# Remodeling a Nanobody Surface Against an Acyl Carrier Protein

The surface to be covered lies on an acyl carrier protein from Terriglobus, a member of the family that carries growing acyl chains during fatty acid synthesis. It combines two characters. Leu37, Val40, Phe44 and Leu59 offer greasy side chains, while Asp45, Glu47 and Glu56 bring negative charge. Ser36, Ser41 and Ser43 add small polar groups, and a loop runs through Gln53, Ile54 and Pro55. A binder here must satisfy both oil and acid.

The binder is a nanobody, whose three variable loops (CDR1, CDR2 and CDR3) usually meet the target. Its residues are numbered sequentially along the chain. Every structure and every outcome below is computed by a model, not measured at the bench.

Target sequence: MTDIEQECIRRIAEAKGLPLHAVHLGTALDAIGVDSLDRVSLSFDLEEQYGIQIPESKLQSIQTVADVATAVQEAMPRTAGAGAKGPGPDGDASVGSA

Starting nanobody: QVQLVESGGGSVQPGGSLRLSCVVSGYISRIFAVGWFRQVPGKGLEWVSGIIPRISLTYYADSVKGRFTISQDNAKNTVYLQMNSLKPEDTAMYYCAAATRPYRDLREYDYWGKGTQVTVSS

The model does not settle on a reliable placement for the starting design, so its contacts cannot be read with confidence. Each variant is compared with the running best, which at first is this starting design.

## F32L

This mutation in CDR1 replaces an aromatic ring with a smaller, branched aliphatic chain. F32L is predicted to destabilize the complex with the target, so Phe32 stays. Neither Phe32 nor Leu32 has a dependable set of contacts, and the structures therefore do not explain the loss.

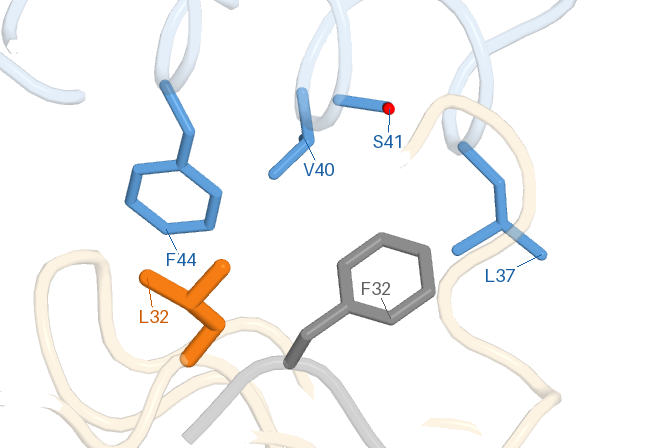
F32L in close-up, with the old side chain gray, the new one orange and the target's Leu37, Val40, Ser41 and Phe44 blue. Here and below, any dashes link polar atoms that lie close in one sampled model; only those that persist from model to model count as bonds in the text.

## F32Q and R54H

Here the CDR1 phenylalanine becomes a polar amide, and Arg54 in CDR2 becomes histidine, which is smaller and usually less charged. It seems that the pair, when placed in the running best, is unfavorable to binding, as far as the model can predict. The starting design is kept. No trustworthy contacts exist before or after, and the result cannot be divided between the two mutations.

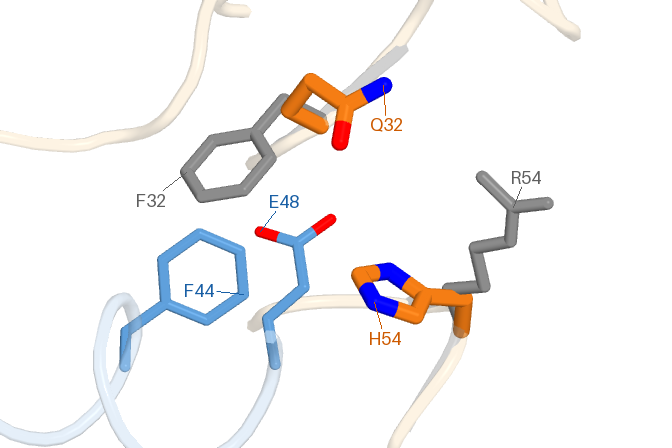
F32Q and R54H in close-up, with the target's Phe44 and Glu48.

## S29R

Ser29, a small polar residue in CDR1, gives way to a long, positively charged arginine. In terms of predicted binding, S29R is neither a gain nor a loss relative to the running best, and it is not carried forward. Positive charge might be expected to suit an acidic surface, but the model shows no reliable contact for either side chain.

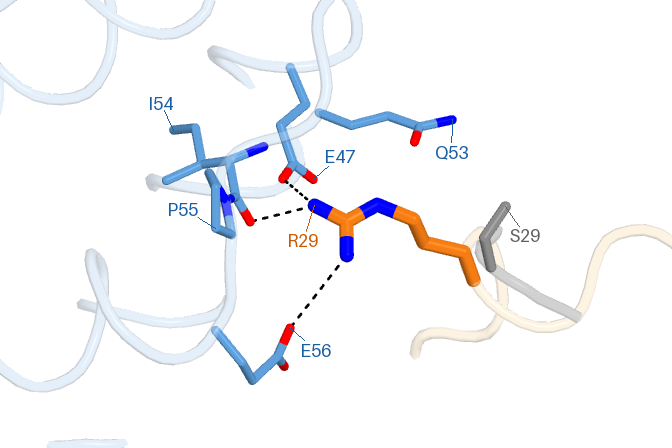
S29R in close-up, with the target's Glu47, Gln53, Ile54, Pro55 and Glu56.

## R30I

Arg30, also in CDR1, loses its charge and becomes a greasy isoleucine. The R30I variant binds the target worse, probably, according to the prediction, and Arg30 is retained. The placement is uncertain on both sides of the change. One tentative inference is that removing a positive charge costs something against a target this rich in acid.

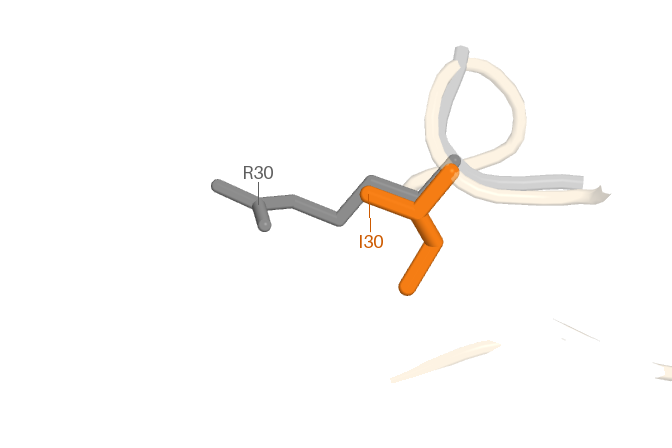
R30I in close-up, with no target residue close enough to be drawn.

## S29I

The same serine now becomes isoleucine, trading polarity for hydrophobic bulk. Our model suggests that S29I does not affect recognition of the target, and the running best keeps Ser29. Ile29 makes no steady contact with the target, which is consistent with a neutral prediction.

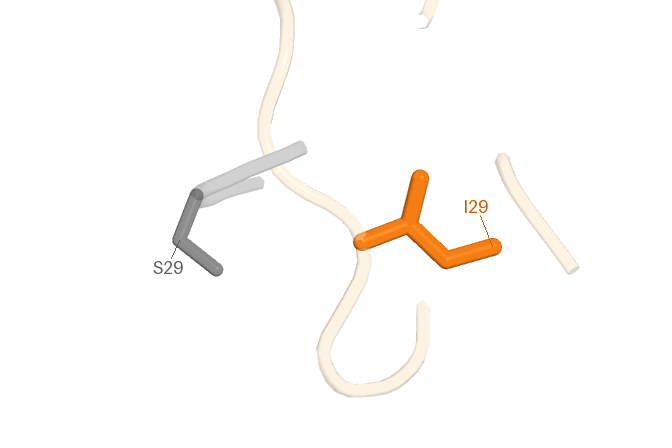
S29I in close-up, with no target residue close enough to be drawn.

## F32N

Position 32 is revisited with asparagine, small and polar. F32N is predicted to leave the complex with the target essentially unchanged, so Phe32 remains. The contacts are again unresolved. Asparagine lacks a ring just as leucine does, so the loss of aromaticity cannot by itself account for the poorer prediction for F32L.

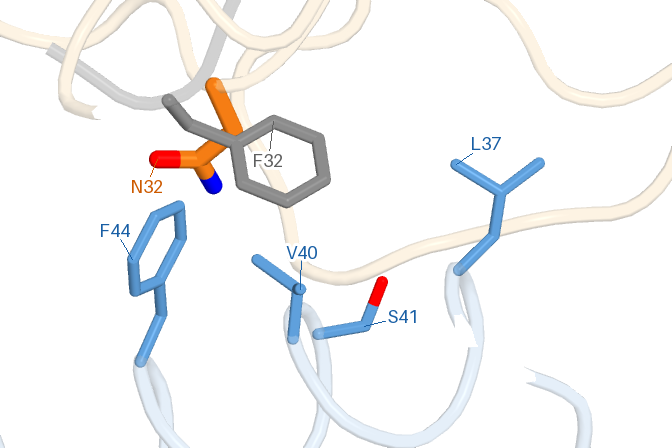
F32N in close-up, with the target's Leu37, Val40, Ser41 and Phe44.

## Y59L

Tyr59, in CDR2, loses both its ring and its hydroxyl on becoming leucine. It seems that Y59L, when placed in the running best, is unfavorable to binding in the model's estimate, and Tyr59 is kept. With no dependable contact for either residue, the reason stays open.

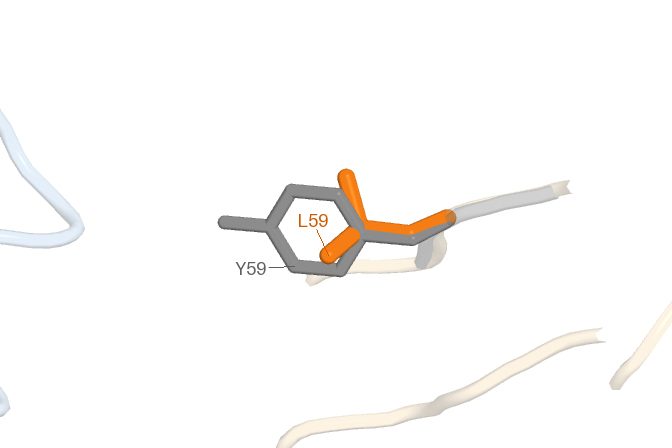
Y59L in close-up, with no target residue close enough to be drawn.

## R54F and P102R

This double variant removes a positive charge from CDR2, where Arg54 becomes phenylalanine, and adds one to CDR3, where the compact Pro102 becomes arginine. In terms of predicted binding, the pair is a step backward from the running best, which is left as it was. The net charge is preserved but its position moves. The contacts are unresolved, and neither mutation can be blamed alone.

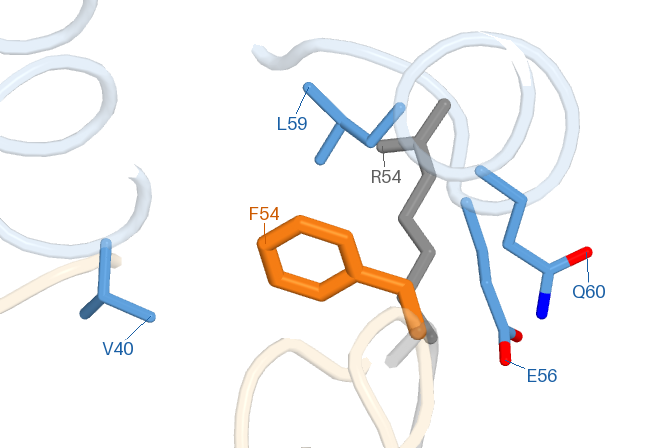
R54F in close-up, with the target's Val40, Glu56, Leu59 and Gln60.

## I55E

Ile55 in CDR2 changes from a hydrophobic residue to a negatively charged one. The I55E variant binds the target worse, probably, by the model's prediction, and Ile55 stays. No contact can be trusted here, but an added negative charge would be expected to fit poorly against a surface that is already acidic.

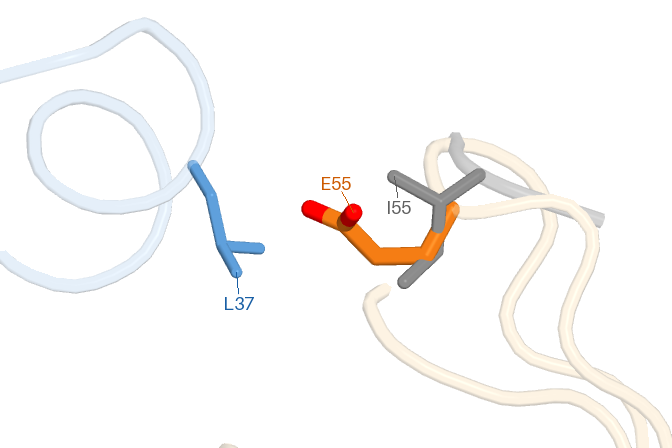
I55E in close-up, with the target's Leu37.

## F32W

At position 32, tryptophan replaces phenylalanine, enlarging the aromatic surface. Our model suggests that F32W enhances recognition of the target, and the variant becomes the running best. Phe32 had no reliable contacts, whereas Trp32 rests against Leu37, Val40, Ser41 and Phe44 of the target. The likely reason is that a broad aromatic side chain suits this largely greasy patch.

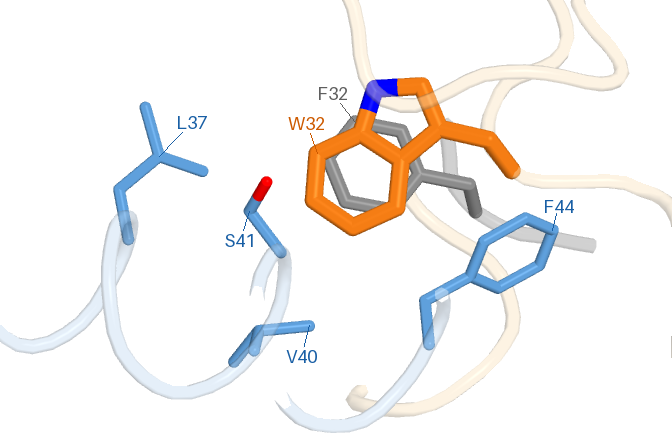
F32W in close-up, with the target's Leu37, Val40, Ser41 and Phe44.

## I31F

Next to Trp32, Ile31 becomes phenylalanine, exchanging an aliphatic chain for a ring. I31F is predicted to leave the complex with the target unchanged, so Ile31 is kept. Both residues only graze Phe44, but the binder shifts. Ile52 now meets Leu37, and Arg54 gains Val40 and a hydrogen bond to Ser43. In exchange, Arg54 gives up its salt bridge with Glu56 and its hydrogen bond to the backbone of Ile54, and Pro102 leaves Asp45. These gains and losses may roughly cancel.

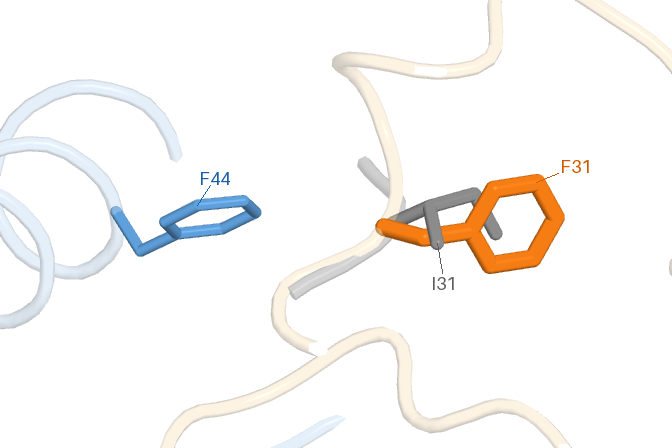
I31F in close-up, with the target's Phe44.

## R54Y and R104F

Two arginines become aromatic residues, Arg54 in CDR2 and Arg104 in CDR3. It seems that this pair, when placed in the running best, is strongly unfavorable to binding, according to the prediction, and both arginines remain. Arg54 had salt bridges with Glu47 and Glu56 and a hydrogen bond to the backbone of Ile54. Arg104 had a salt bridge with Asp38, although it also sat near the like-charged Lys16. In the variant neither position has a dependable contact. Losing two positive charges probably hurts, but the share of each is unknown.

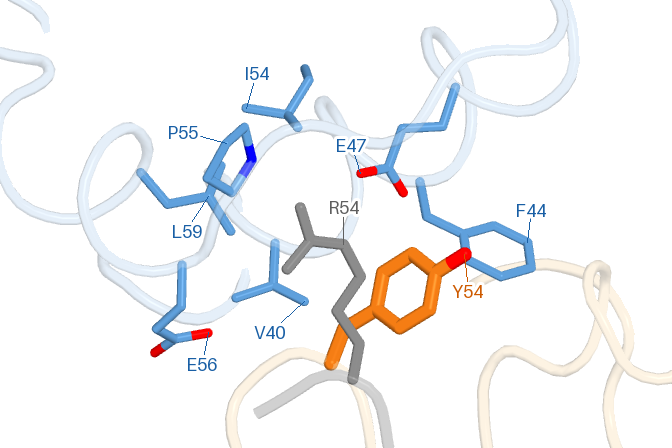
R54Y in close-up, with the target's Val40, Phe44, Glu47, Ile54, Pro55, Glu56 and Leu59.

## R104K

Arg104 is now changed alone, to lysine, which keeps the positive charge on a different side chain. In terms of predicted binding, R104K is a step backward from the running best, and Arg104 stays. The salt bridge with Asp38 disappears, and Lys104 has only a glancing contact with Glu14. Charge alone, it appears, does not replace arginine here.

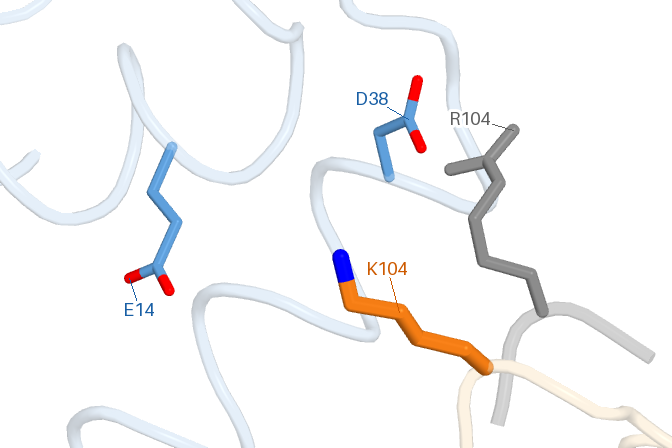
R104K in close-up, with the target's Glu14 and Asp38.

## R30K and T100K

Arg30 in CDR1 becomes lysine, retaining its charge, while Thr100 in CDR3 becomes lysine and gains one. The double variant binds the target much worse, probably, in the model's view, and is set aside. Arg30 and Thr100 each made only slight contact with Phe44 and Glu48, and the variant has no reliable placement. Such modest contacts do not explain so large a predicted loss, nor can it be assigned to one mutation.

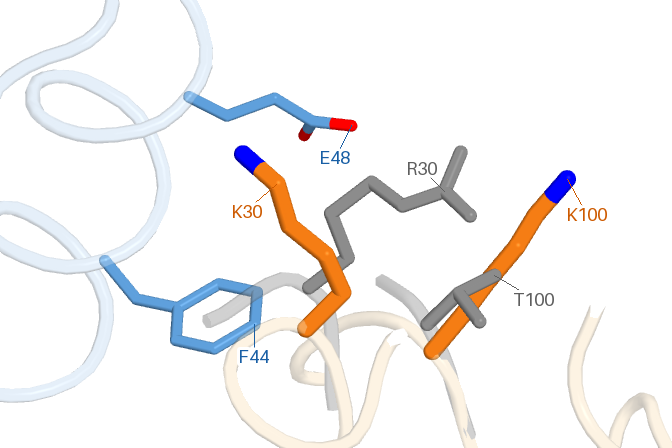
R30K and T100K in close-up, with the target's Phe44 and Glu48.

## W32G and R54S

Trp32 is cut back to glycine, which has no side chain to speak of, and Arg54 becomes the small, uncharged serine. Our model suggests that the pair greatly hinders recognition of the target, and the running best keeps both original residues. Trp32's contacts with Leu37, Val40, Ser41 and Phe44 are lost, as are Arg54's salt bridges with Glu47 and Glu56. Removing bulk and charge together plausibly explains the fall, without showing which matters more.

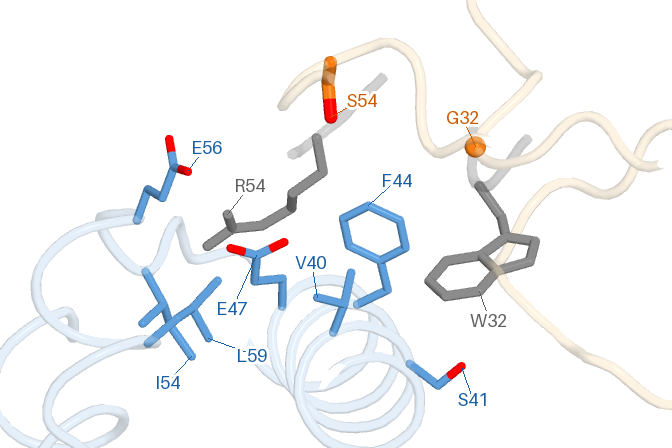
W32G and R54S in close-up, with the target's Val40, Ser41, Phe44, Glu47, Ile54, Glu56 and Leu59.

## I31Y

Ile31 becomes tyrosine, a ring like phenylalanine's with a hydroxyl added. I31Y is predicted to stabilize the complex with the target, and it joins F32W in the running best. Yet Tyr31 still only grazes Phe44, and the rearrangement of Ile52, Arg54 and Pro102 matches that seen with I31F. The contacts therefore do not explain why tyrosine fares better; the hydroxyl is the only chemical difference.

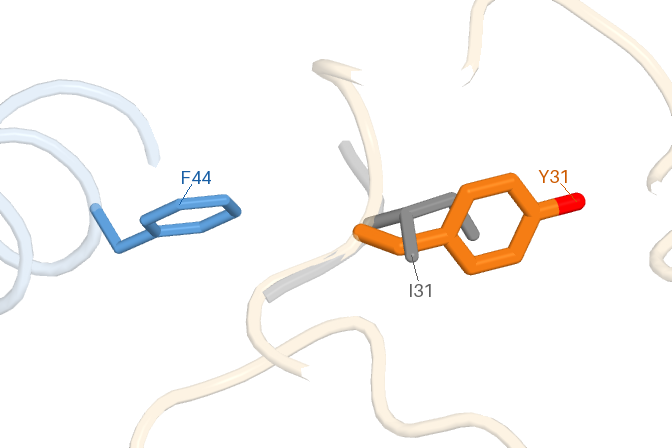
I31Y in close-up, with the target's Phe44.

## Y27S and S29Y

Within CDR1, Tyr27 becomes serine and Ser29 becomes tyrosine. It seems that the pair, when placed in the running best, is favorable to binding by the model's prediction, and both mutations are carried forward. Residue 27 has no steady contact before or after. Ser29 made only light contact with Phe44 and Glu56, whereas Tyr29 lies against Glu56 and hydrogen-bonds to the backbone of Ile54 and Glu56. Arg30 also gains a salt bridge with Glu47 and a contact with Gln53. These new contacts point to Tyr29 as the likelier contributor, though the two were not separated.

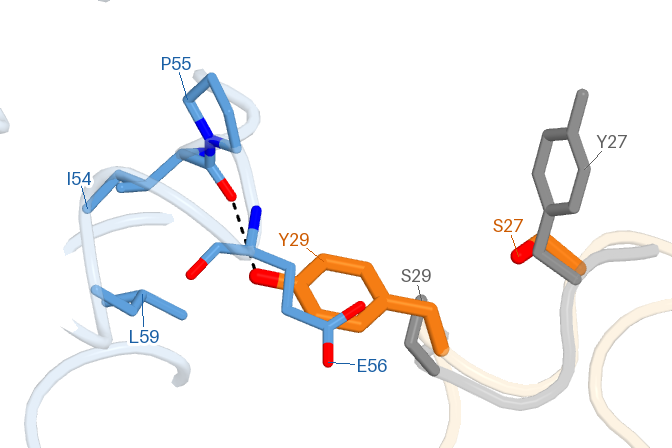
Y27S and S29Y in close-up, with the target's Ile54, Pro55, Glu56 and Leu59.

## The Final Design

The last running best is the overall best. It carries Y27S, S29Y, I31Y and F32W, and is predicted to bind far better than the starting design, with moderate confidence in its interface.

Final nanobody: QVQLVESGGGSVQPGGSLRLSCVVSGSIYRYWAVGWFRQVPGKGLEWVSGIIPRISLTYYADSVKGRFTISQDNAKNTVYLQMNSLKPEDTAMYYCAAATRPYRDLREYDYWGKGTQVTVSS

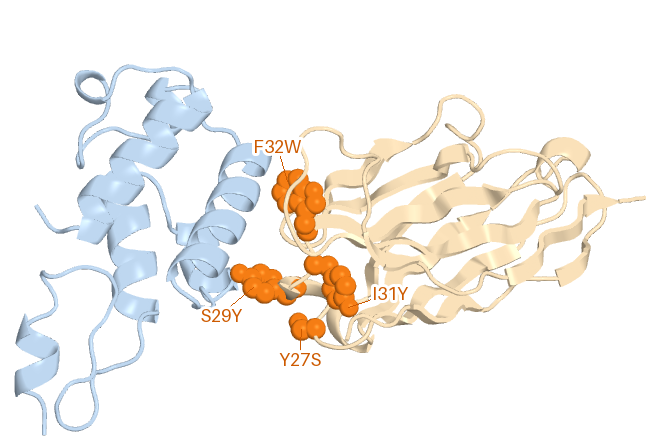
The whole final complex, with the target pale blue, the binder pale orange and the side chains that differ from the start shown as orange spheres.

## What This Target Wants from a Binder

The predictions favor a broad aromatic residue at binder position 32, where Trp32 covers Leu37, Val40, Ser41 and Phe44. Around it, Ile52, Ile55, Pro102 and Leu106 extend the hydrophobic contact, and a negative charge at position 55 is best avoided.

They also favor arginine facing the acidic residues. In the final model, Arg30 and Arg54 both form salt bridges with Glu47. Every replacement of Arg54 fared worse, but always alongside another mutation. Replacing Arg30 with isoleucine also fared worse, while its lysine variant was tested only with T100K. At position 104, arginine is preferred to lysine, though it is not among the main contacts of the final model.

Tyrosine appears to suit position 29, where it reaches the backbone of the loop; arginine and isoleucine brought no predicted gain there. Its benefit was seen only together with Y27S. Tyrosine is also favored at position 31, and at position 59 over leucine, for reasons the contacts do not reveal. The broad lesson is to pair greasy, aromatic surface with well-placed positive charge, and to sacrifice neither.